Changing a nanobody against the autolysin SsaALP

The target was the peptidase C51 domain of the probable autolysin SsaALP from Staphylococcus aureus.

Target sequence: TPTATTGSNGNASSFNHQNLYTAGQCTWYVFDRRAQAGSPISTYWSDAKYWAGNAANDGYQVNNTPSVGSIMQSTPGPYGHVAYVERVNGDGSILISEMNYTYGPYNMNYRTIPASEVSSYAFIH

Starting nanobody, numbered sequentially along the chain: QVQLQESGGGLVQAGGSLRLSCAASGRTSSIVSTGWYRQAPGKEREFVATIFRFGLIYYADSVKGRFTISRDNAKNTVYLQMNSLKPEDTAVYYCAAFVLDEDEDDEEGYTVPYWGQGTQVTVSS

Predicted structure:
């Protein structure tokens, strides 16, 4: 966005290359995917449902507008879920990658989020 | 579509090594990850290792340090080097390729798994 872009300013914990999230889980995957893309995040944000708040406390921009490389947070179940935004389509839908959603732990999938649903999610930049 | 051809299984003594190969053909540019899974008699299929198109690699805890997954992009082949084999590694090993399937008109995408036929690995004590 023209006025609210973060992710490059992470805190000191963003230099921790060790991934302390539970292996095979959505959080573990997204931590690694962000690091691989050059936009590292904290390994200390706890369950996925807490990520938007913890990211905001660490100075990341959080809003309801996706961008490529942002983290989509949702709150299904007791732990929540996070995914990585791989692409924003011309019709406003997005393609995400995620782990432990369709095929269980350690298994990644892609999923398209319809434009009509996008504004209902939090995005961590 | 994607077709997978596995090879490299067999009988080996404990402490020995084997290298499994998974050659992919067809729409191989749409593969987003390739992994190995195994199933011992009477047990559920379990994750062993995966390698993503963008370079991330994951291992199950039970094989970490002993198994190495790698990819030869020129041959569209993924390998599993299995060292220090134990009798409990005895299983049918399956290669799986996870393919992004997109509708070109509206960019809607989802993941479709393709599985190999499996190759038997038997580790004698």
């Amino acid at each position: 966005t023209p006025t609210a872009t973060t992710g490059s300013n992470g805190n000191a914990s963003s230099f921790n290359h060790q991934n302390l999230y539970t292996a095979g889980q959505c959080t573990w995957y997204v931590f690694d995917r962000r690091a691989q893309a050059g936009s590292p995040i904290s390994t200390y944000w706890s369950d996925a449902k807490y990520w938007a708040g913890n990211a905001a406390n660490d100075g990341y921009q959080v809003n309801n507008t996706p961008s490529v490389g942002s983290i989509m947070q949702s709150t299904p179940g007791p732990y929540g879920h996070v995914a990585y935004v791989e692409r924003v389509n011309g019709d406003g839908s997005i393609l995400i990658s995620e782990m432990n959603y369709t095929y269980g732990p350690y298994n990644m999938n892609y999923r398209t989020i319809p434009a009509s649903e996008v504004s209902s999610y939090a995005f961590i930049h | 579509q994607v077709q997978l051809q596995e090879s490299g299984g067999g009988l080996v003594q404990a402490g020995g090594s084997l290298r499994l190969s998974c050659a992919a053909s067809g729409r191989t540019s749409s593969i987003v990850s390739t992994g190995w899974y195994r199933q011992a008699p009477g047990k559920e299929r379990e994750f062993v290792a995966t390698i993503f198109r963008f370079g991330l690699i994951y291992y199950a805890d039970s094989v970490k340090g002993r198994f190495t997954i790698s990819r030869d992009n020129a041959k569209n082949t993924v390998y599993l080097q299995m060292n220090s084999l134990k009798p409990e590694d005895t299983a049918v090993y399956y290669c799986a390729a996870f393919v992004l399937d997109e509708d070109e008109d509206d960019e809607e995408g989802y993941t479709v798994p393709y599985w190999g036929q499996g190759t038997q690995v038997t580790v004698s004590s």

All structures and binding outcomes here were computational estimates, and none was measured.

Step 1 made G109L and T111Y in the binder's CDR3. Gly109 had formed backbone hydrogen bonds with target Thr112, while Thr111 touched target Tyr103 and Asn109 and hydrogen-bonded to Tyr103 and the target's Tyr110 backbone. The predicted outcome was a large loss of affinity, so the starting design remained the reference, the best design so far. The variant could not be placed reliably. Larger side chains may have crowded this close approach between backbones.

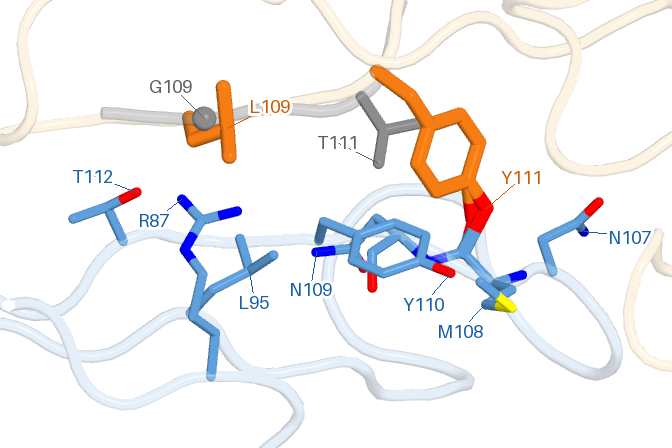
G109L and T111Y near target Asn109, Tyr110 and Thr112, with old side chains gray, new ones orange and target residues blue. In every panel, a dashed line is a polar contact in that particular model; the text counts only contacts that most of the models share.

Step 2 made V112T at a CDR3 position with no steady target contact. When it came to this change, predicted binding got slightly better, and the variant became the reference. The threonine made no steady contact either, so the contacts did not explain the gain.

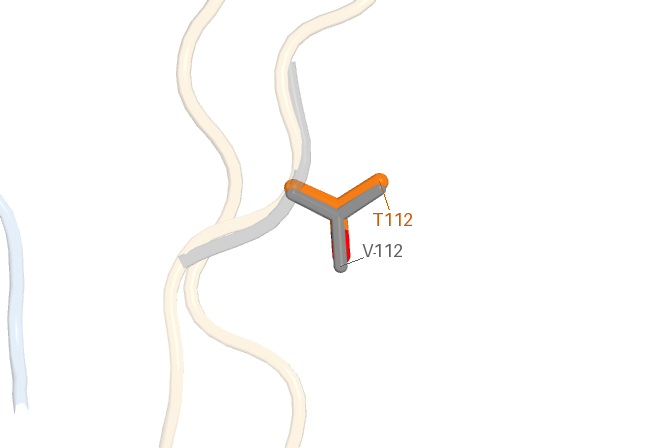
V112T, with no target residue near enough to draw.

Step 3 paired L56R and Y58I in CDR2. Leu56 had rested against Asp32, Arg33 and Gln36 on a target helix. Tyr58 had touched target Trp28 and Met99 and hydrogen-bonded to Asp32. In this binder, the pair sharply reduced predicted binding and was dropped. No dependable binding arrangement emerged. Repulsion between the new arginine and target Arg33, or loss of the tyrosine's contacts, may have contributed.

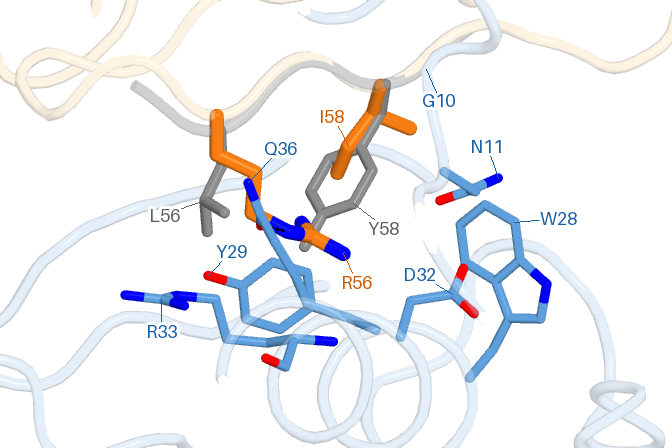
L56R and Y58I near target Trp28, Asp32 and Arg33, with the old binder overlaid on the new pose.

Step 4 tried F52H and F54Y in CDR2. Phe52 had touched target Tyr29, Met99 and Met108, and Phe54 lay against target Arg33. The pair was expected to leave the complex about as stable as before, and the reference stood. His52 kept only target Met108, while Tyr54 added hydrogen bonds to target Glu86 and, through its backbone, Gln36. Binder Tyr58 lost its hydrogen bond to target Asp32. Gains and losses may have cancelled.

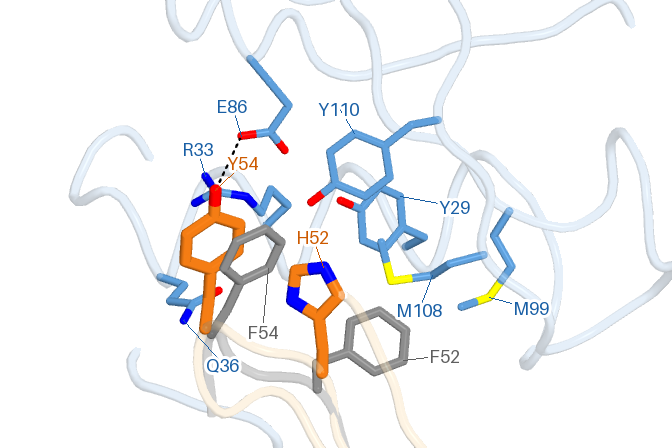
F52H and F54Y with target Tyr29, Arg33, Gln36, Glu86 and Met108.

Step 5 combined F54D with E102D. Phe54 had contacted target Arg33, and Glu102 in CDR3 formed a salt bridge with target Arg87. If these changes went ahead, the reference was predicted to be the better binder by far, so it stayed. The variant's position on the target was uncertain. Replacing a ring with a small charged group may have cost useful packing, although the changes were not separated here.

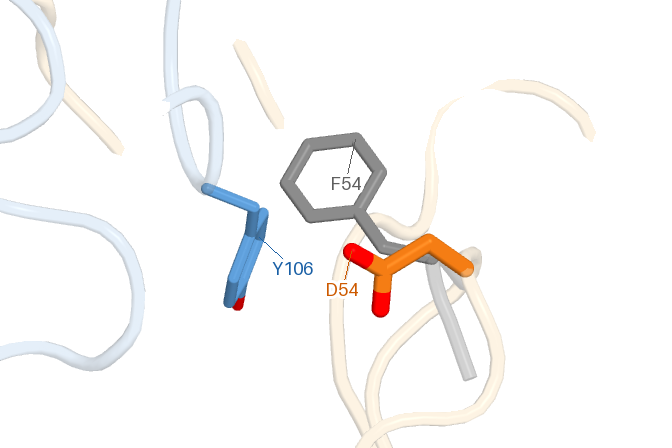
F54D and target Tyr106, with the old binder overlaid on the new pose.

Step 6 made Y110V, T111M and P113F in CDR3. Binder Tyr110 had only grazed target Tyr110, Thr111 hydrogen-bonded to that target residue's backbone, and both Thr111 and Pro113 touched target Tyr103. With these changes, the binder ranked far below the reference in predicted binding and was discarded. Its new contacts could not be trusted. Methionine lacks threonine's hydroxyl, so lost hydrogen bonding was one possible cause.

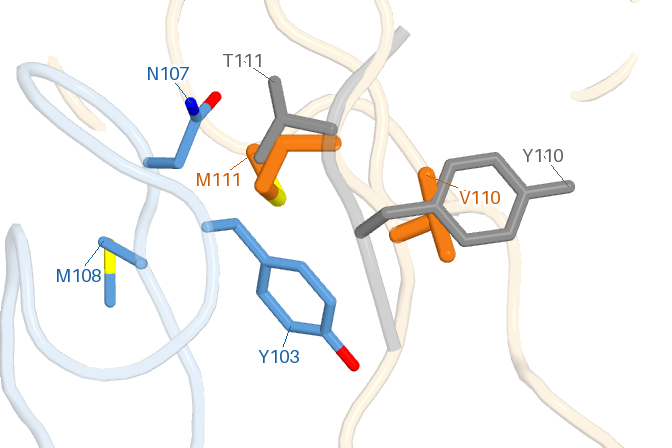
T111M and Y110V near target Tyr103, Asn107 and Met108, with the old binder overlaid on the new pose.

Step 7 paired E102D with Y110W, changing the partner of target Arg87 and the residue that skimmed target Tyr110. The predicted outcome was essentially unchanged affinity, and neither change was kept. Asp102 preserved the salt bridge, and Trp110 still made little contact. Since the shorter acid was tolerated here, F54D became the likelier cause of the loss in step 5.

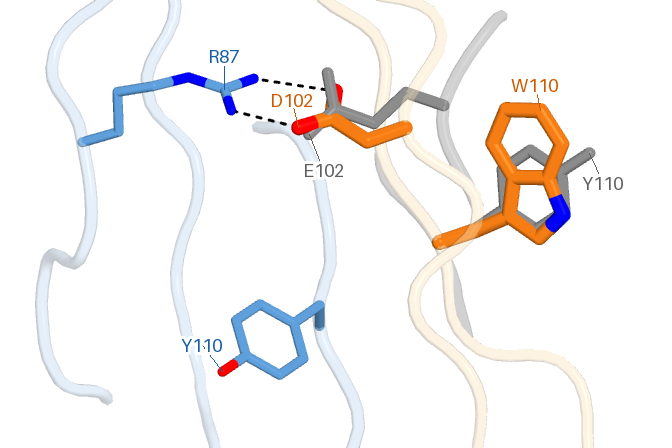
E102D and Y110W with target Arg87 and Tyr110.

Step 8 made L100W alone. This CDR3 leucine had sat against Leu95 and Tyr110 on the target's strands. With tryptophan there, modelled binding got far worse, and the reference stayed. No convincing complex was found, plausibly because the large ring could not fit the space that held leucine.

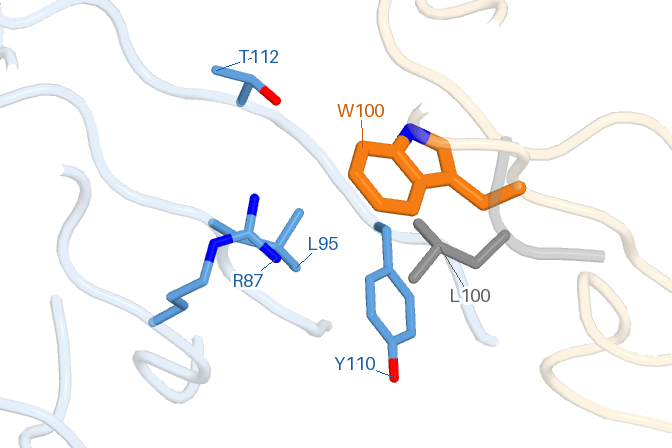
L100W with target Arg87, Leu95, Tyr110 and Thr112.

Step 9 introduced F52L and P113M. Phe52 had contacted target Tyr29, Met99 and Met108, and Pro113 lay against target Tyr103. In this binder, the pair greatly boosted predicted binding, giving a new reference. Leu52 retained target Tyr29 and Met108, and Met113 retained target Tyr103. Binder Ser33, Phe54 and Phe98 gained contacts with target Met108, Glu86 and Asn107, respectively. Nonpolar side chains without rings may have let the surfaces settle together, but neither change could be credited alone.

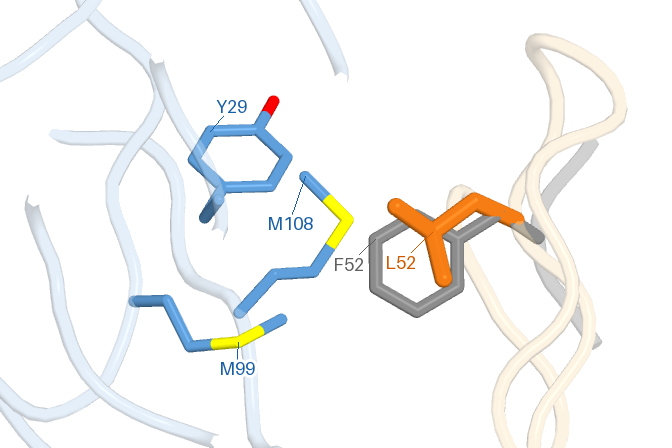
F52L with target Tyr29, Met99 and Met108.

Step 10 tried E107Q and T112F in CDR3. Glu107 had touched target Asn89, sat near the like-charged target Asp91 and made a backbone hydrogen bond to target Thr112. The binder's own Thr112 only brushed target Tyr103. The pair was expected to weaken the complex and was dropped. Gln107 kept the backbone bond but lost target Asn89, and Phe112 added little contact. Binder Gly109 lost its backbone pairing, and Met113 left target Tyr103. These losses may have outweighed any relief of charge repulsion.

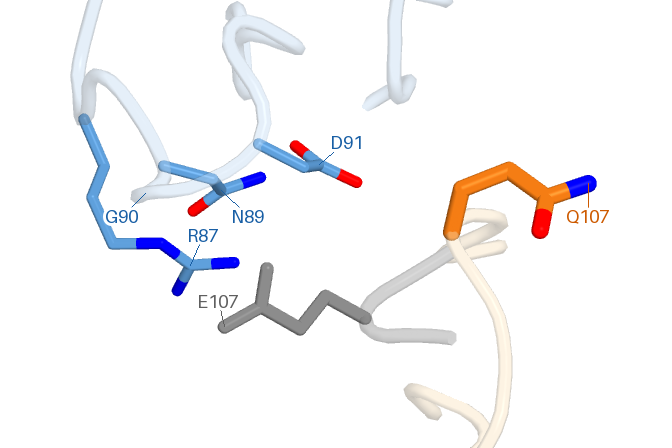
E107Q with target Arg87, Asn89, Gly90 and Asp91.

Step 11 combined L56Y with F98R. Leu56 had touched target Asp32 and Gln36, and Phe98 in CDR3 lay against target Tyr103 and Asn107. Had these changes gone ahead, the reference would have been much the better binder by prediction, so it was retained. No reliable pose emerged. Extra bulk beside the helix or a charge in place of an aromatic contact could each have been responsible.

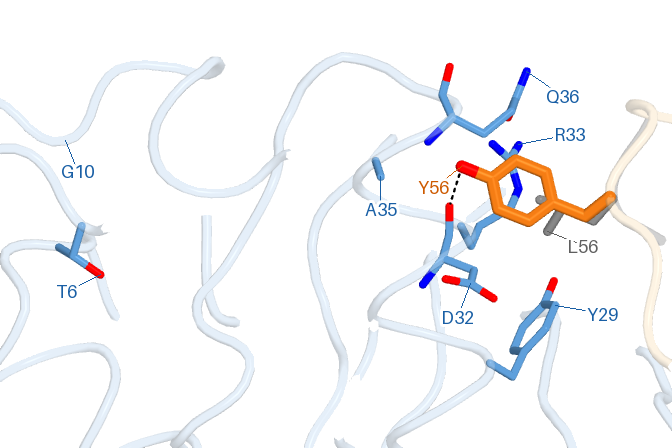
L56Y with target Tyr29, Asp32, Arg33 and Gln36.

Step 12 made Y58A alone, removing the ring that touched target Trp28, Asp32 and Met99 and the hydroxyl available to bond with Asp32. With this change, the binder probably ranked below the reference in predicted binding, and it was not kept. Ala58 touched target Trp28 and Tyr106, but no longer Asp32 or Met99. The lost hydrogen bond and packing could have explained a decline.

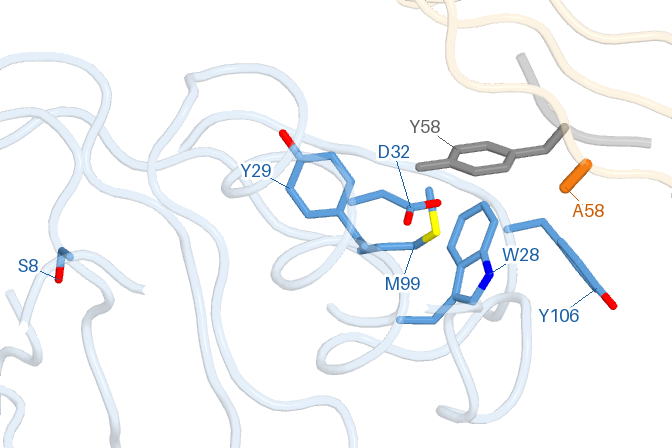
Y58A with target Trp28, Asp32, Met99 and Tyr106.

Step 13 made R53W, G109A and M113E. Arg53 in CDR2 had scarcely reached target Tyr110, Gly109 paired with the backbone of target Thr112, and Met113 touched target Tyr103. The predicted outcome was a large loss of affinity, and the reference stood. Trp53 hydrogen-bonded to target Tyr110, and Ala109 and Glu113 kept their predecessors' contacts, though binder Tyr58 lost its hold on target Asp32. The contacts did not clearly explain so large a drop. A charge against target Tyr103 or a methyl group at the backbone pairing may have been costly.

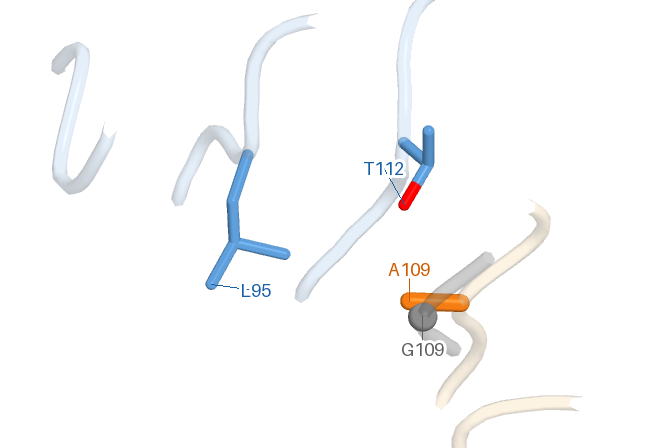
G109A with target Leu95 and Thr112.

Step 14 combined R53W, Y58A and Y110E. Binder Arg53 and Tyr110 had both made only glancing contact with target Tyr110, while Tyr58 engaged target Trp28, Asp32 and Met99. When it came to this combination, predicted binding got better, and all three changes entered the reference. Trp53 lay against target Arg33 and hydrogen-bonded to target Tyr110, Ala58 touched target Trp28 and Tyr106, and Glu110 remained peripheral. Binder Leu52 and Phe54 gained target Met99 and Tyr29, respectively. The added packing may have compensated for the missing tyrosine. This also shifted suspicion in step 13 toward G109A or M113E.

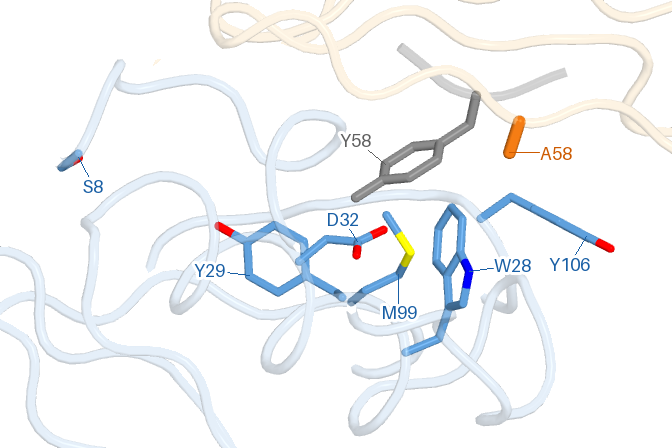
Y58A with target Trp28, Tyr29, Met99 and Tyr106.

Step 15 paired L56V with E108T. Leu56 had by then settled against target Trp28 and Asp32, and Glu108 in CDR3 touched target Thr112. In this binder, the pair improved predicted binding and was kept. Both new residues retained the same partners, and binder Glu107 gained a backbone hydrogen bond to target Asn89. Shorter, branched side chains may have fitted more readily, though their separate effects were unknown.

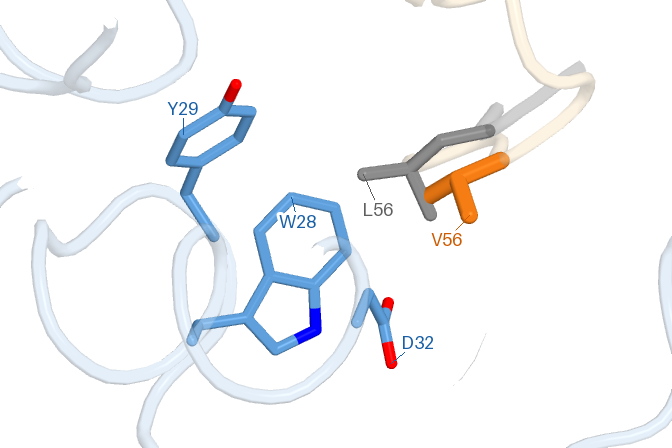
L56V with target Trp28, Tyr29 and Asp32.

That variant was the best overall, with far better predicted binding than the start and a confidently modelled interface. It carried F52L, R53W, L56V, Y58A, E108T, Y110E, V112T and P113M.

Final sequence: QVQLQESGGGLVQAGGSLRLSCAASGRTSSIVSTGWYRQAPGKEREFVATILWFGVIAYADSVKGRFTISRDNAKNTVYLQMNSLKPEDTAVYYCAAFVLDEDEDDETGETTMYWGQGTQVTVSS

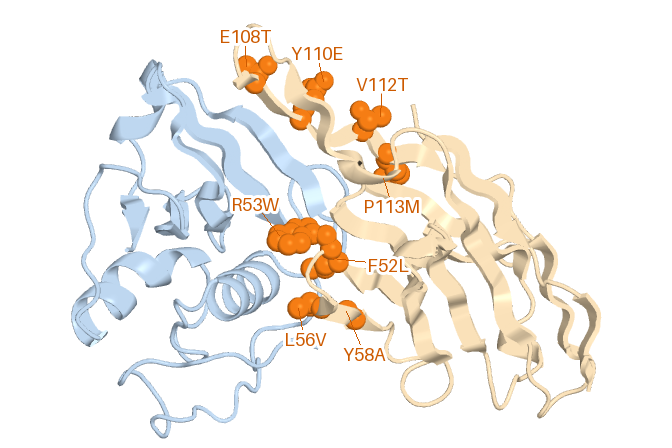
The whole final complex, with the target pale blue, the binder pale orange and side chains that differ from the start as orange spheres.

The predictions favored a largely nonpolar CDR2 over the target's helix from Trp28 to Gln36 and its Met99 and Met108. In the binder, that meant leucine at 52, aromatic rings at 53 and 54, and a compact aliphatic residue at 56. Alanine at 58 was favored only alongside other changes. Binder Val32, Tyr37 and Phe47 also made contacts but were never varied.

In CDR3, the predictions favored keeping Phe98 and a nonpolar residue such as Met113 against target Tyr103, leucine rather than tryptophan at 100, and an acid at 102 for target Arg87. They also favored keeping Gly109 and Thr111 hydrogen-bonded along the target's strand, whereas binder position 110 accepted quite different side chains. The things to avoid were extra bulk at binder positions 100, 109 and 111 and new charges at 54, 56, 98 and 113, although only the warning at 100 rested on a change tested alone.